Side-chain changes in a minibinder against an actinomycete transcriptional regulator

The starting design is an 85-residue helical minibinder that lays its first helix against a transcriptional regulator family protein from Actinomycetes. Nothing here is measured; the structures and binding effects are all computed.

Target sequence: MHLEGRLADRDSWTADRCSVDRALSVIGTRTAMLVLREAAYGAHRFDEFARRVGVTDAVMAARLRQLTDDGLLRREPYREPGQRTRFEYHLTDMGRDVLPALLALMQWGDRYLTGEDGPPLRVTHMDCGAPVTAKVTCARGHEVPSDEISVRRSPRRVTPDATP

Starting design: GELSVDEIVKKIKDELVAIFISGDPKENEKEVKEFFKEYASPELLKEFFKLAEKIPNLNAKEFEKLSNEFLKKAKEALEKQKANQ

Predicted complex (target, then binder):
Amino acid sequence: MHLEGRLADRDSWTADRCSVDRALSVIGTRTAMLVLREAAYGAHRFDEFARRVGVTDAVMAARLRQLTDDGLLRREPYREPGQRTRFEYHLTDMGRDVLPALLALMQWGDRYLTGEDGPPLRVTHMDCGAPVTAKVTCARGHEVPSDEISVRRSPRRVTPDATP
Amino acid sequence: GELSVDEIVKKIKDELVAIFISGDPKENEKEVKEFFKEYASPELLKEFFKLAEKIPNLNAKEFEKLSNEFLKKAKEALEKQKANQ
């Protein structure tokens, strides 16, 4: 990555409020990312999440609350006849939109952290059977290596009201 | 049906977890009242709702500590209640 323009002197500016930092405030824990993984694998119930992630009930409850409050999961009531009300947790569109980042992390982990055992899972496109890979592309469809990425300050936005 | 003390405590824990996740002290309130009437006591129900009012403002560590303290007291009271029957 090449810091360009007003960003060229890294010591002259701060990276506070960057979108990576904002994302990590939501998904920047091991438990949060593993909950999203298990939700993608079809988990919906508290006991499934707690067992599959392998954390205490209090830690899992706190994470499901946080991900629900932040809009990545939705909580839906479910009741069978003769049973008390239970709840299921489902990915929202916002939660599903983290999955490309999760796949990129898995691909990195498979390449560097599995050693002799190799990747534990095969992830393929259902239609054509080809391996799924996470890649960085520009808006024109080029695959962009990190040494070909330019980073500049965003242009000033123009809005009638600058409120968020 | 008839529930063991451990099954009663587990269901009470599930209700505390549901309140913590929802942030609503009155989550399933009607079902909770009916459950305590059938399997526990008015004294435990009063203590349950005292805890429930605090739960939305707890972090995970505080929730774990206070819920475990309540569940321990509930288990002891239910074991004593069952031994006297």

On the binder's helix 1, Ile21 sits among the target's Phe46, Ala61, Leu64, Arg65 and Tyr89, with binder residues Val17 and Phe20 alongside. The binder's Lys13 pairs with target Asp57, while its Glu15, Glu27 and Glu31 pair with target Arg84, Arg75 and Arg79, respectively. Helix 4 rests on target Ala58. Each step mutates the parent, meaning the best design so far.

We begin with N28K, at a binder loop asparagine that only grazes target Thr85 and Phe87. Relative to the parent, predicted binding is essentially unchanged, and Asn28 stays. The lysine lies against both residues and hydrogen-bonds to the Thr85 backbone, without evident benefit.

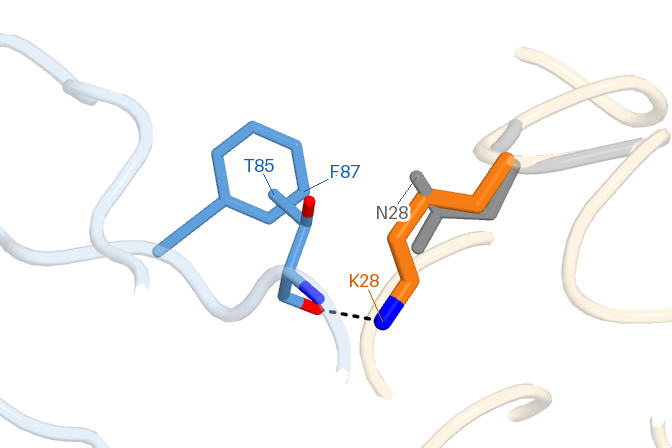
N28K beside target Thr85 and Phe87, with the old side chain in gray, the new one in orange and target residues in blue. Each close-up shows one of several predicted models, with close polar atoms joined by dashes; some don't hold up in repeat predictions, and the text doesn't count them.

In E31D+A60I, the original helix 2 glutamate engages target Arg79 and Thr85, and the helix 4 alanine touches target Ala58. The predicted outlook is neutral, so neither mutation is kept. Aspartate holds the salt bridge and backbone hydrogen bond and meets target Arg84, but loses the bond to the Thr85 side chain. Isoleucine adds target Val59 and Ala62, so gains and losses may cancel.

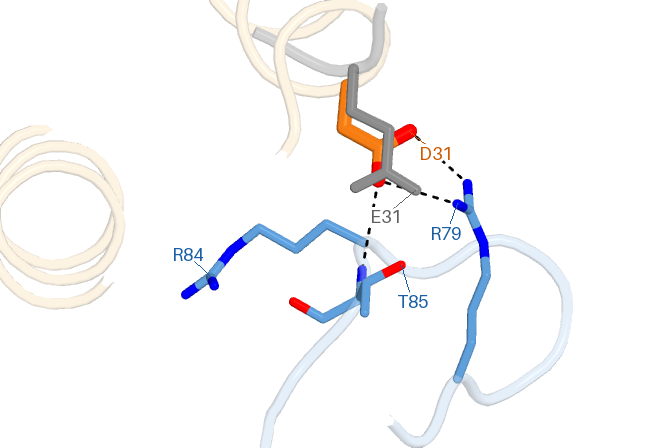
E31D with target Arg79, Arg84 and Thr85.

E64R reverses the charge of a helix 4 residue lying against target Ala58. It seems to hurt predicted binding and is dropped. The variant has no reliable placement, though a long cation plausibly suits this arginine-rich target poorly.

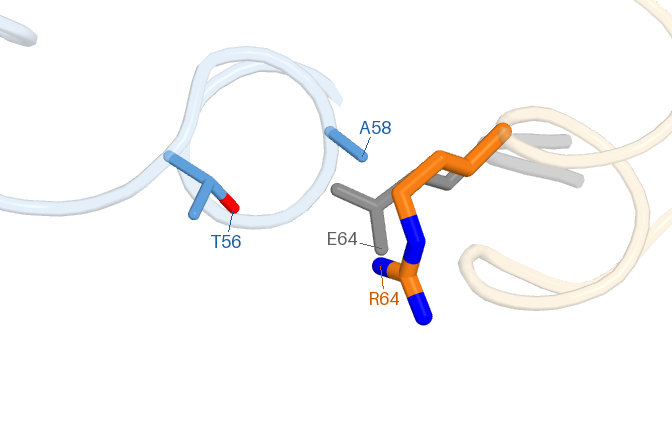
E64R near target Thr56 and Ala58.

P56D replaces a helix 3 proline whose backbone hydrogen-bonds to target Arg65. Binding drops in the model, and proline stays. The complex is too uncertain to show why, and a backbone bond should not in itself require proline.

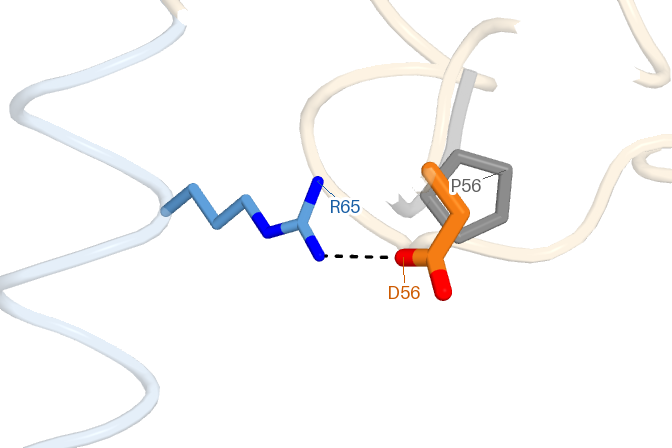
P56D beside target Arg65.

F20E changes the binder residue that covers target Ala61 and Ala62 and offers its backbone to Arg65. The variant is predicted to rank below the parent as a binder and is set aside. No dependable arrangement emerges, but placing a carboxylate over two methyl groups probably costs hydration with little return.

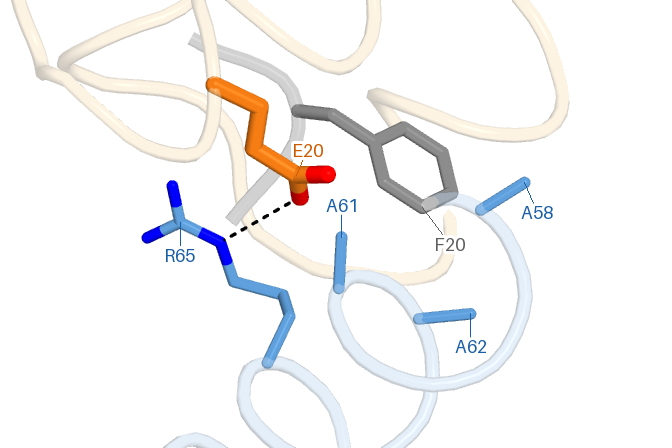
F20E with target Ala58, Ala61, Ala62 and Arg65.

L58D alters a binder loop leucine with no lasting target contact. Predicted binding deteriorates, so leucine remains. The model cannot settle how this variant docks; perhaps the leucine supports the binder's own fold between helices 3 and 4.

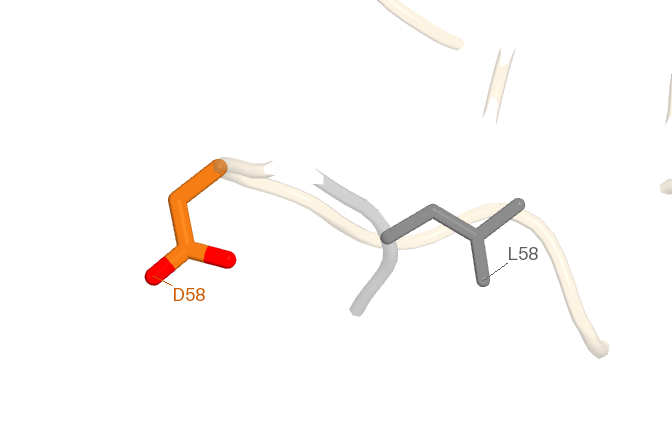
L58D laid onto the parent's pose, with no target residue near enough to draw.

A18N enlarges a helix 1 alanine that just brushes target Arg75. The predicted outlook is strongly positive, and this becomes the parent. Asn18 rests against target Phe87, and the binder's Glu31 now fits against target Thr85. The longer polar side chain may fill a gap at the interface edge, although these modest changes hardly explain so large a gain.

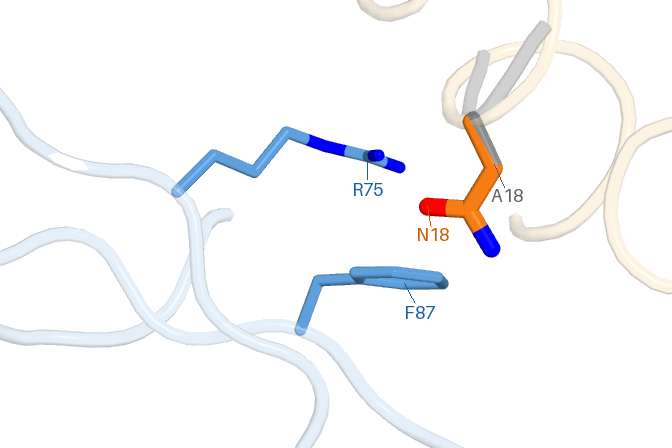
A18N with target Arg75 and Phe87.

F20L puts a smaller hydrophobic group in place of the ring over target Ala61 and Ala62. It seems to hurt predicted binding badly and is discarded. Leucine retains Ala61 and the backbone bond to Arg65 but loses Ala62. The binder's Ile21 also loses target Leu64, and its Asp14 approaches the like-charged target Asp47, suggesting that the whole helix sits less well.

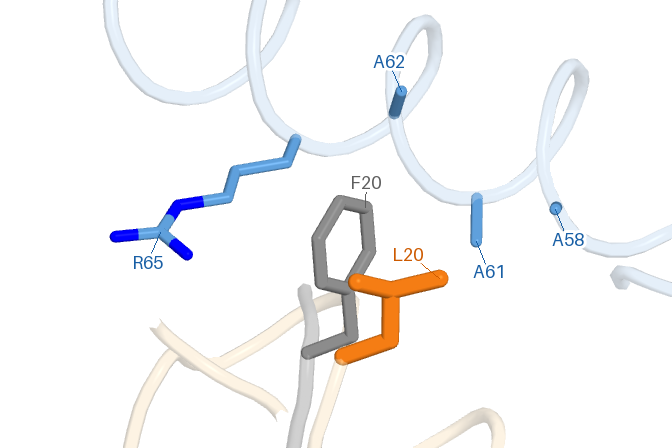
F20L among target Ala58, Ala61, Ala62 and Arg65.

Y39N removes a helix 2 ring in glancing contact with target Arg84. Modelled binding holds steady, and the parent is retained. Asparagine makes no consistent target contact, so the tyrosine probably contributes little to the interface.

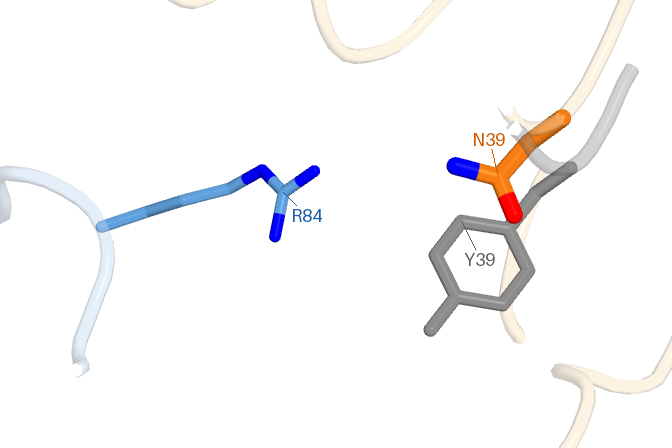
Y39N near target Arg84.

K11E reverses the charge of a helix 1 lysine that has no regular partner on the target. The variant is expected to rank above the parent as a binder, and K11E is carried forward with A18N. Glu11 lies along target Arg84 and forms salt bridges with it and Arg86. Charge complementarity is the likely reason, apparently outweighing a lost contact between binder Ile21 and target Phe46.

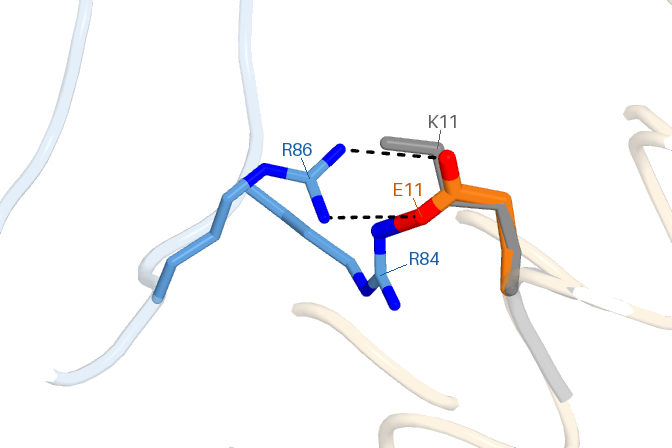
K11E with target Arg84 and Arg86.

F20W+E64R enlarges the ring over target Ala61 and Ala62 and again replaces the glutamate beside target Ala58. Predicted binding deteriorates sharply, and both are dropped. There is no trustworthy complex to inspect. E64R is already unfavorable alone, so we cannot say how much the tryptophan costs.

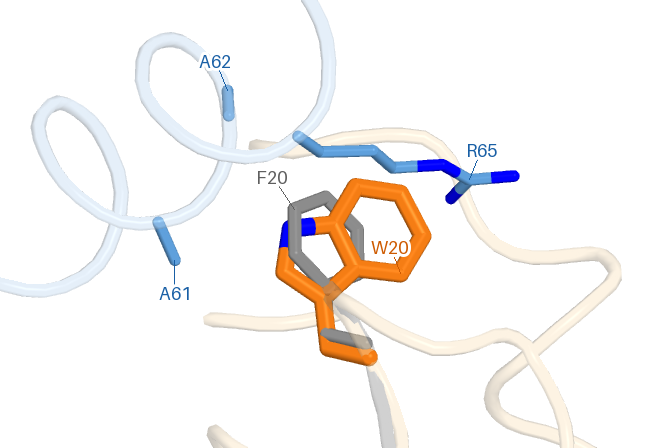
F20W with target Ala61, Ala62 and Arg65.

E15M+V17I changes two helix 1 residues, the glutamate paired with target Arg84 and the valine touching target Phe46. The computed outlook is positive, and both join the parent. Met15 lies along Arg84, while Ile17 keeps the Phe46 contact. The binder's Asp14 now pairs with Arg84 and escapes target Asp47, and its Asn18 gains a backbone hydrogen bond to target Arg75, though its Lys10 loses a salt bridge to Asp47. Better charge pairing or fuller hydrophobic contact could be responsible, and neither mutation can be credited alone.

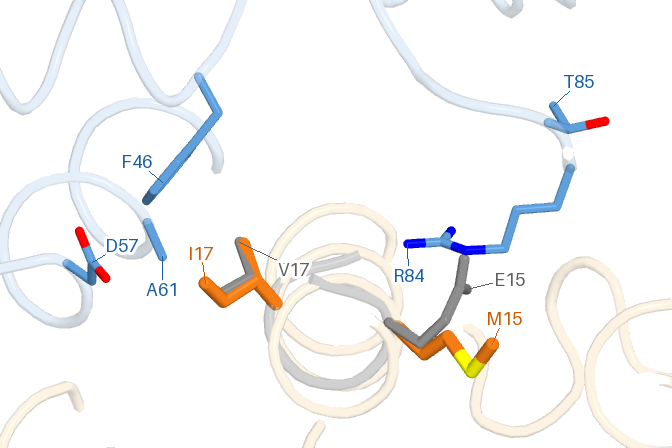
E15M+V17I with target Phe46, Asp57, Ala61, Arg84 and Thr85.

I55Y+P56E acts on helix 3, where the isoleucine skims target Arg65 and the proline backbone bonds to it. The pair seems not to matter for predicted binding and is not kept. Both new residues bond to Arg65 through their backbones, which may explain the tolerance. Since glutamate is accepted here, charge alone is unlikely to explain P56D.

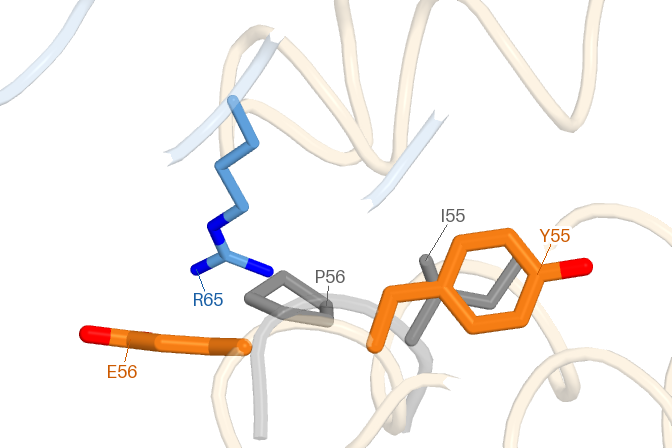
I55Y+P56E beside target Arg65.

F20V+N28L replaces the ring on target Ala61 and Ala62, along with the loop asparagine now touching target Thr85. Binding holds steady in the model, leaving the parent in place. Val20 loses Ala62, as leucine did, while Leu28 reaches both Thr85 and Phe87 of the target. The loop contact may compensate, or valine may fit better than leucine; either way, losing Ala62 does not always carry a net penalty.

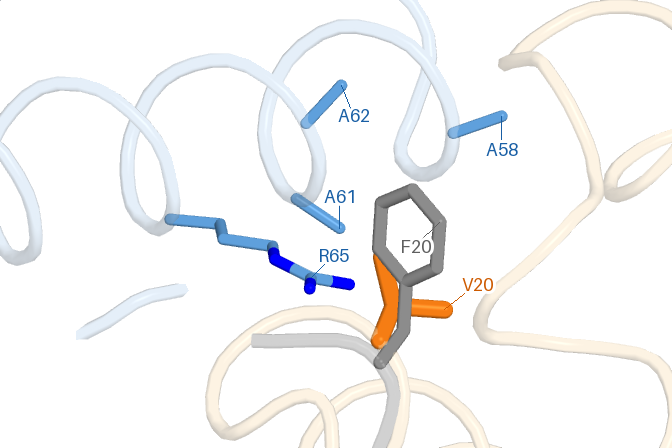
F20V with target Ala58, Ala61, Ala62 and Arg65.

N18Y+F20Y substitutes tyrosine for the asparagine engaging target Arg75 and Phe87 and for the phenylalanine over target Ala61 and Ala62. The variant is predicted to bind less well than the parent and is set aside. Tyr20 preserves the old contacts, whereas Tyr18 touches target Arg86 and Phe87 but loses the backbone bond to Arg75. Binder Asp14 also returns toward target Asp47. Extra bulk may shift the helix, with either tyrosine responsible.

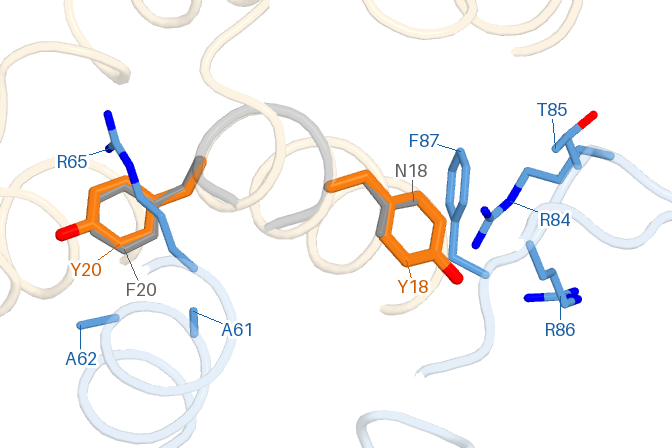
N18Y+F20Y with target Ala61, Ala62, Arg65 and Arg84 through Phe87.

I21M+E64D changes the isoleucine nestled among target Phe46, Ala61, Leu64, Arg65 and Tyr89, and shortens the glutamate on target Ala58. The predicted outlook is strongly negative, so neither is retained. Met21 gives up Phe46 and reaches target Arg75, Asp64 still touches Ala58, and binder Pro56 loses its bond to Arg65. I suspect flexible methionine fills the pocket less well than branched isoleucine, but the step does not separate the mutations.

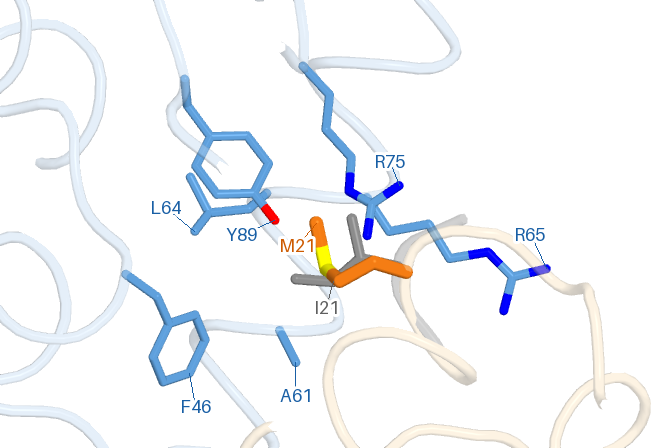
I21M among target Phe46, Ala61, Leu64, Arg65, Arg75 and Tyr89.

I17M+P56Q replaces the isoleucine against target Phe46 and the proline bonded to target Arg65. It seems to make little difference to predicted binding, and the parent stands. Met17 keeps Phe46 and adds target Asp57, while Gln56 preserves the backbone bond, so both apparently do the old jobs about as well.

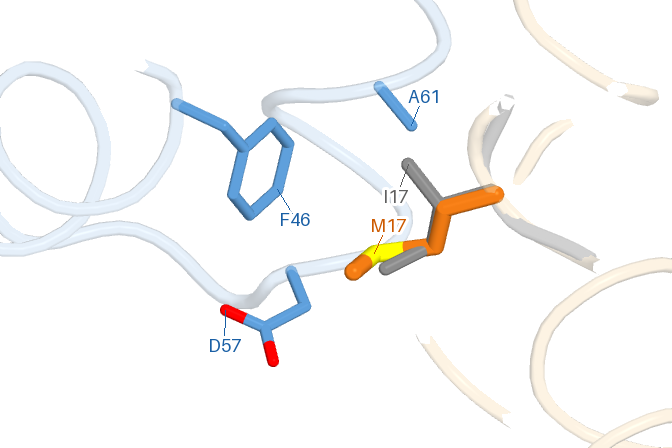
I17M with target Phe46, Asp57 and Ala61.

The best design of the series carries K11E+E15M+V17I+A18N. It is predicted to bind far better than the start, and its interface is modelled with confidence.

Final design: GELSVDEIVKEIKDMLINIFISGDPKENEKEVKEFFKEYASPELLKEFFKLAEKIPNLNAKEFEKLSNEFLKKAKEALEKQKANQ

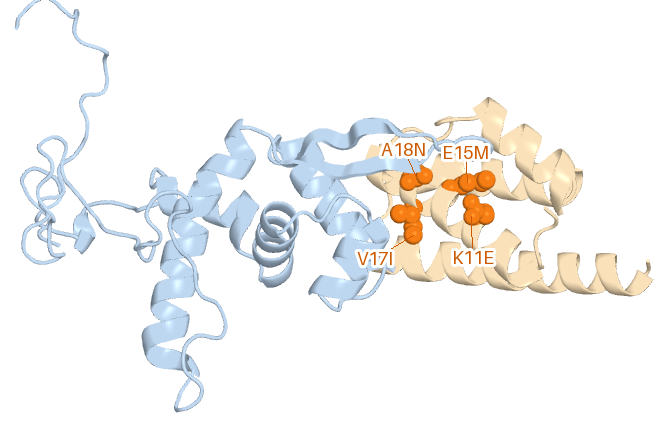
The final complex, with the target in pale blue, the binder in pale orange and side chains that differ from the start as orange spheres.

The predictions favor a hydrophobic center on the binder's helix 1: isoleucine at 21 in the pocket lined by target Phe46, Leu64 and Tyr89, isoleucine or methionine at 17 against Phe46, and phenylalanine at 20 over target Ala61 and Ala62. Valine at 20 is tolerated in company with N28L. Beside this center, asparagine at 18, against target Phe87, gives the clearest gain from a single mutation.

Around it, they favor acidic side chains facing the target's arginines, with binder Glu11 and Asp14 at Arg84 and Arg86, Glu27 at Arg75 and Glu31 at Arg79. Position 15 can then be methionine. Binder Lys13 pairs with target Asp57, its Phe63 and Glu64 rest on target Ala58, and backbone groups at 20 and 56 hold target Arg65.

The predictions argue against glutamate or leucine at binder position 20, aspartate at 56 or 58, and arginine at 64. Tyrosine at 18, larger rings at 20, methionine at 21 and aspartate at 64 also deserve caution, though each appears only within an unfavorable pair.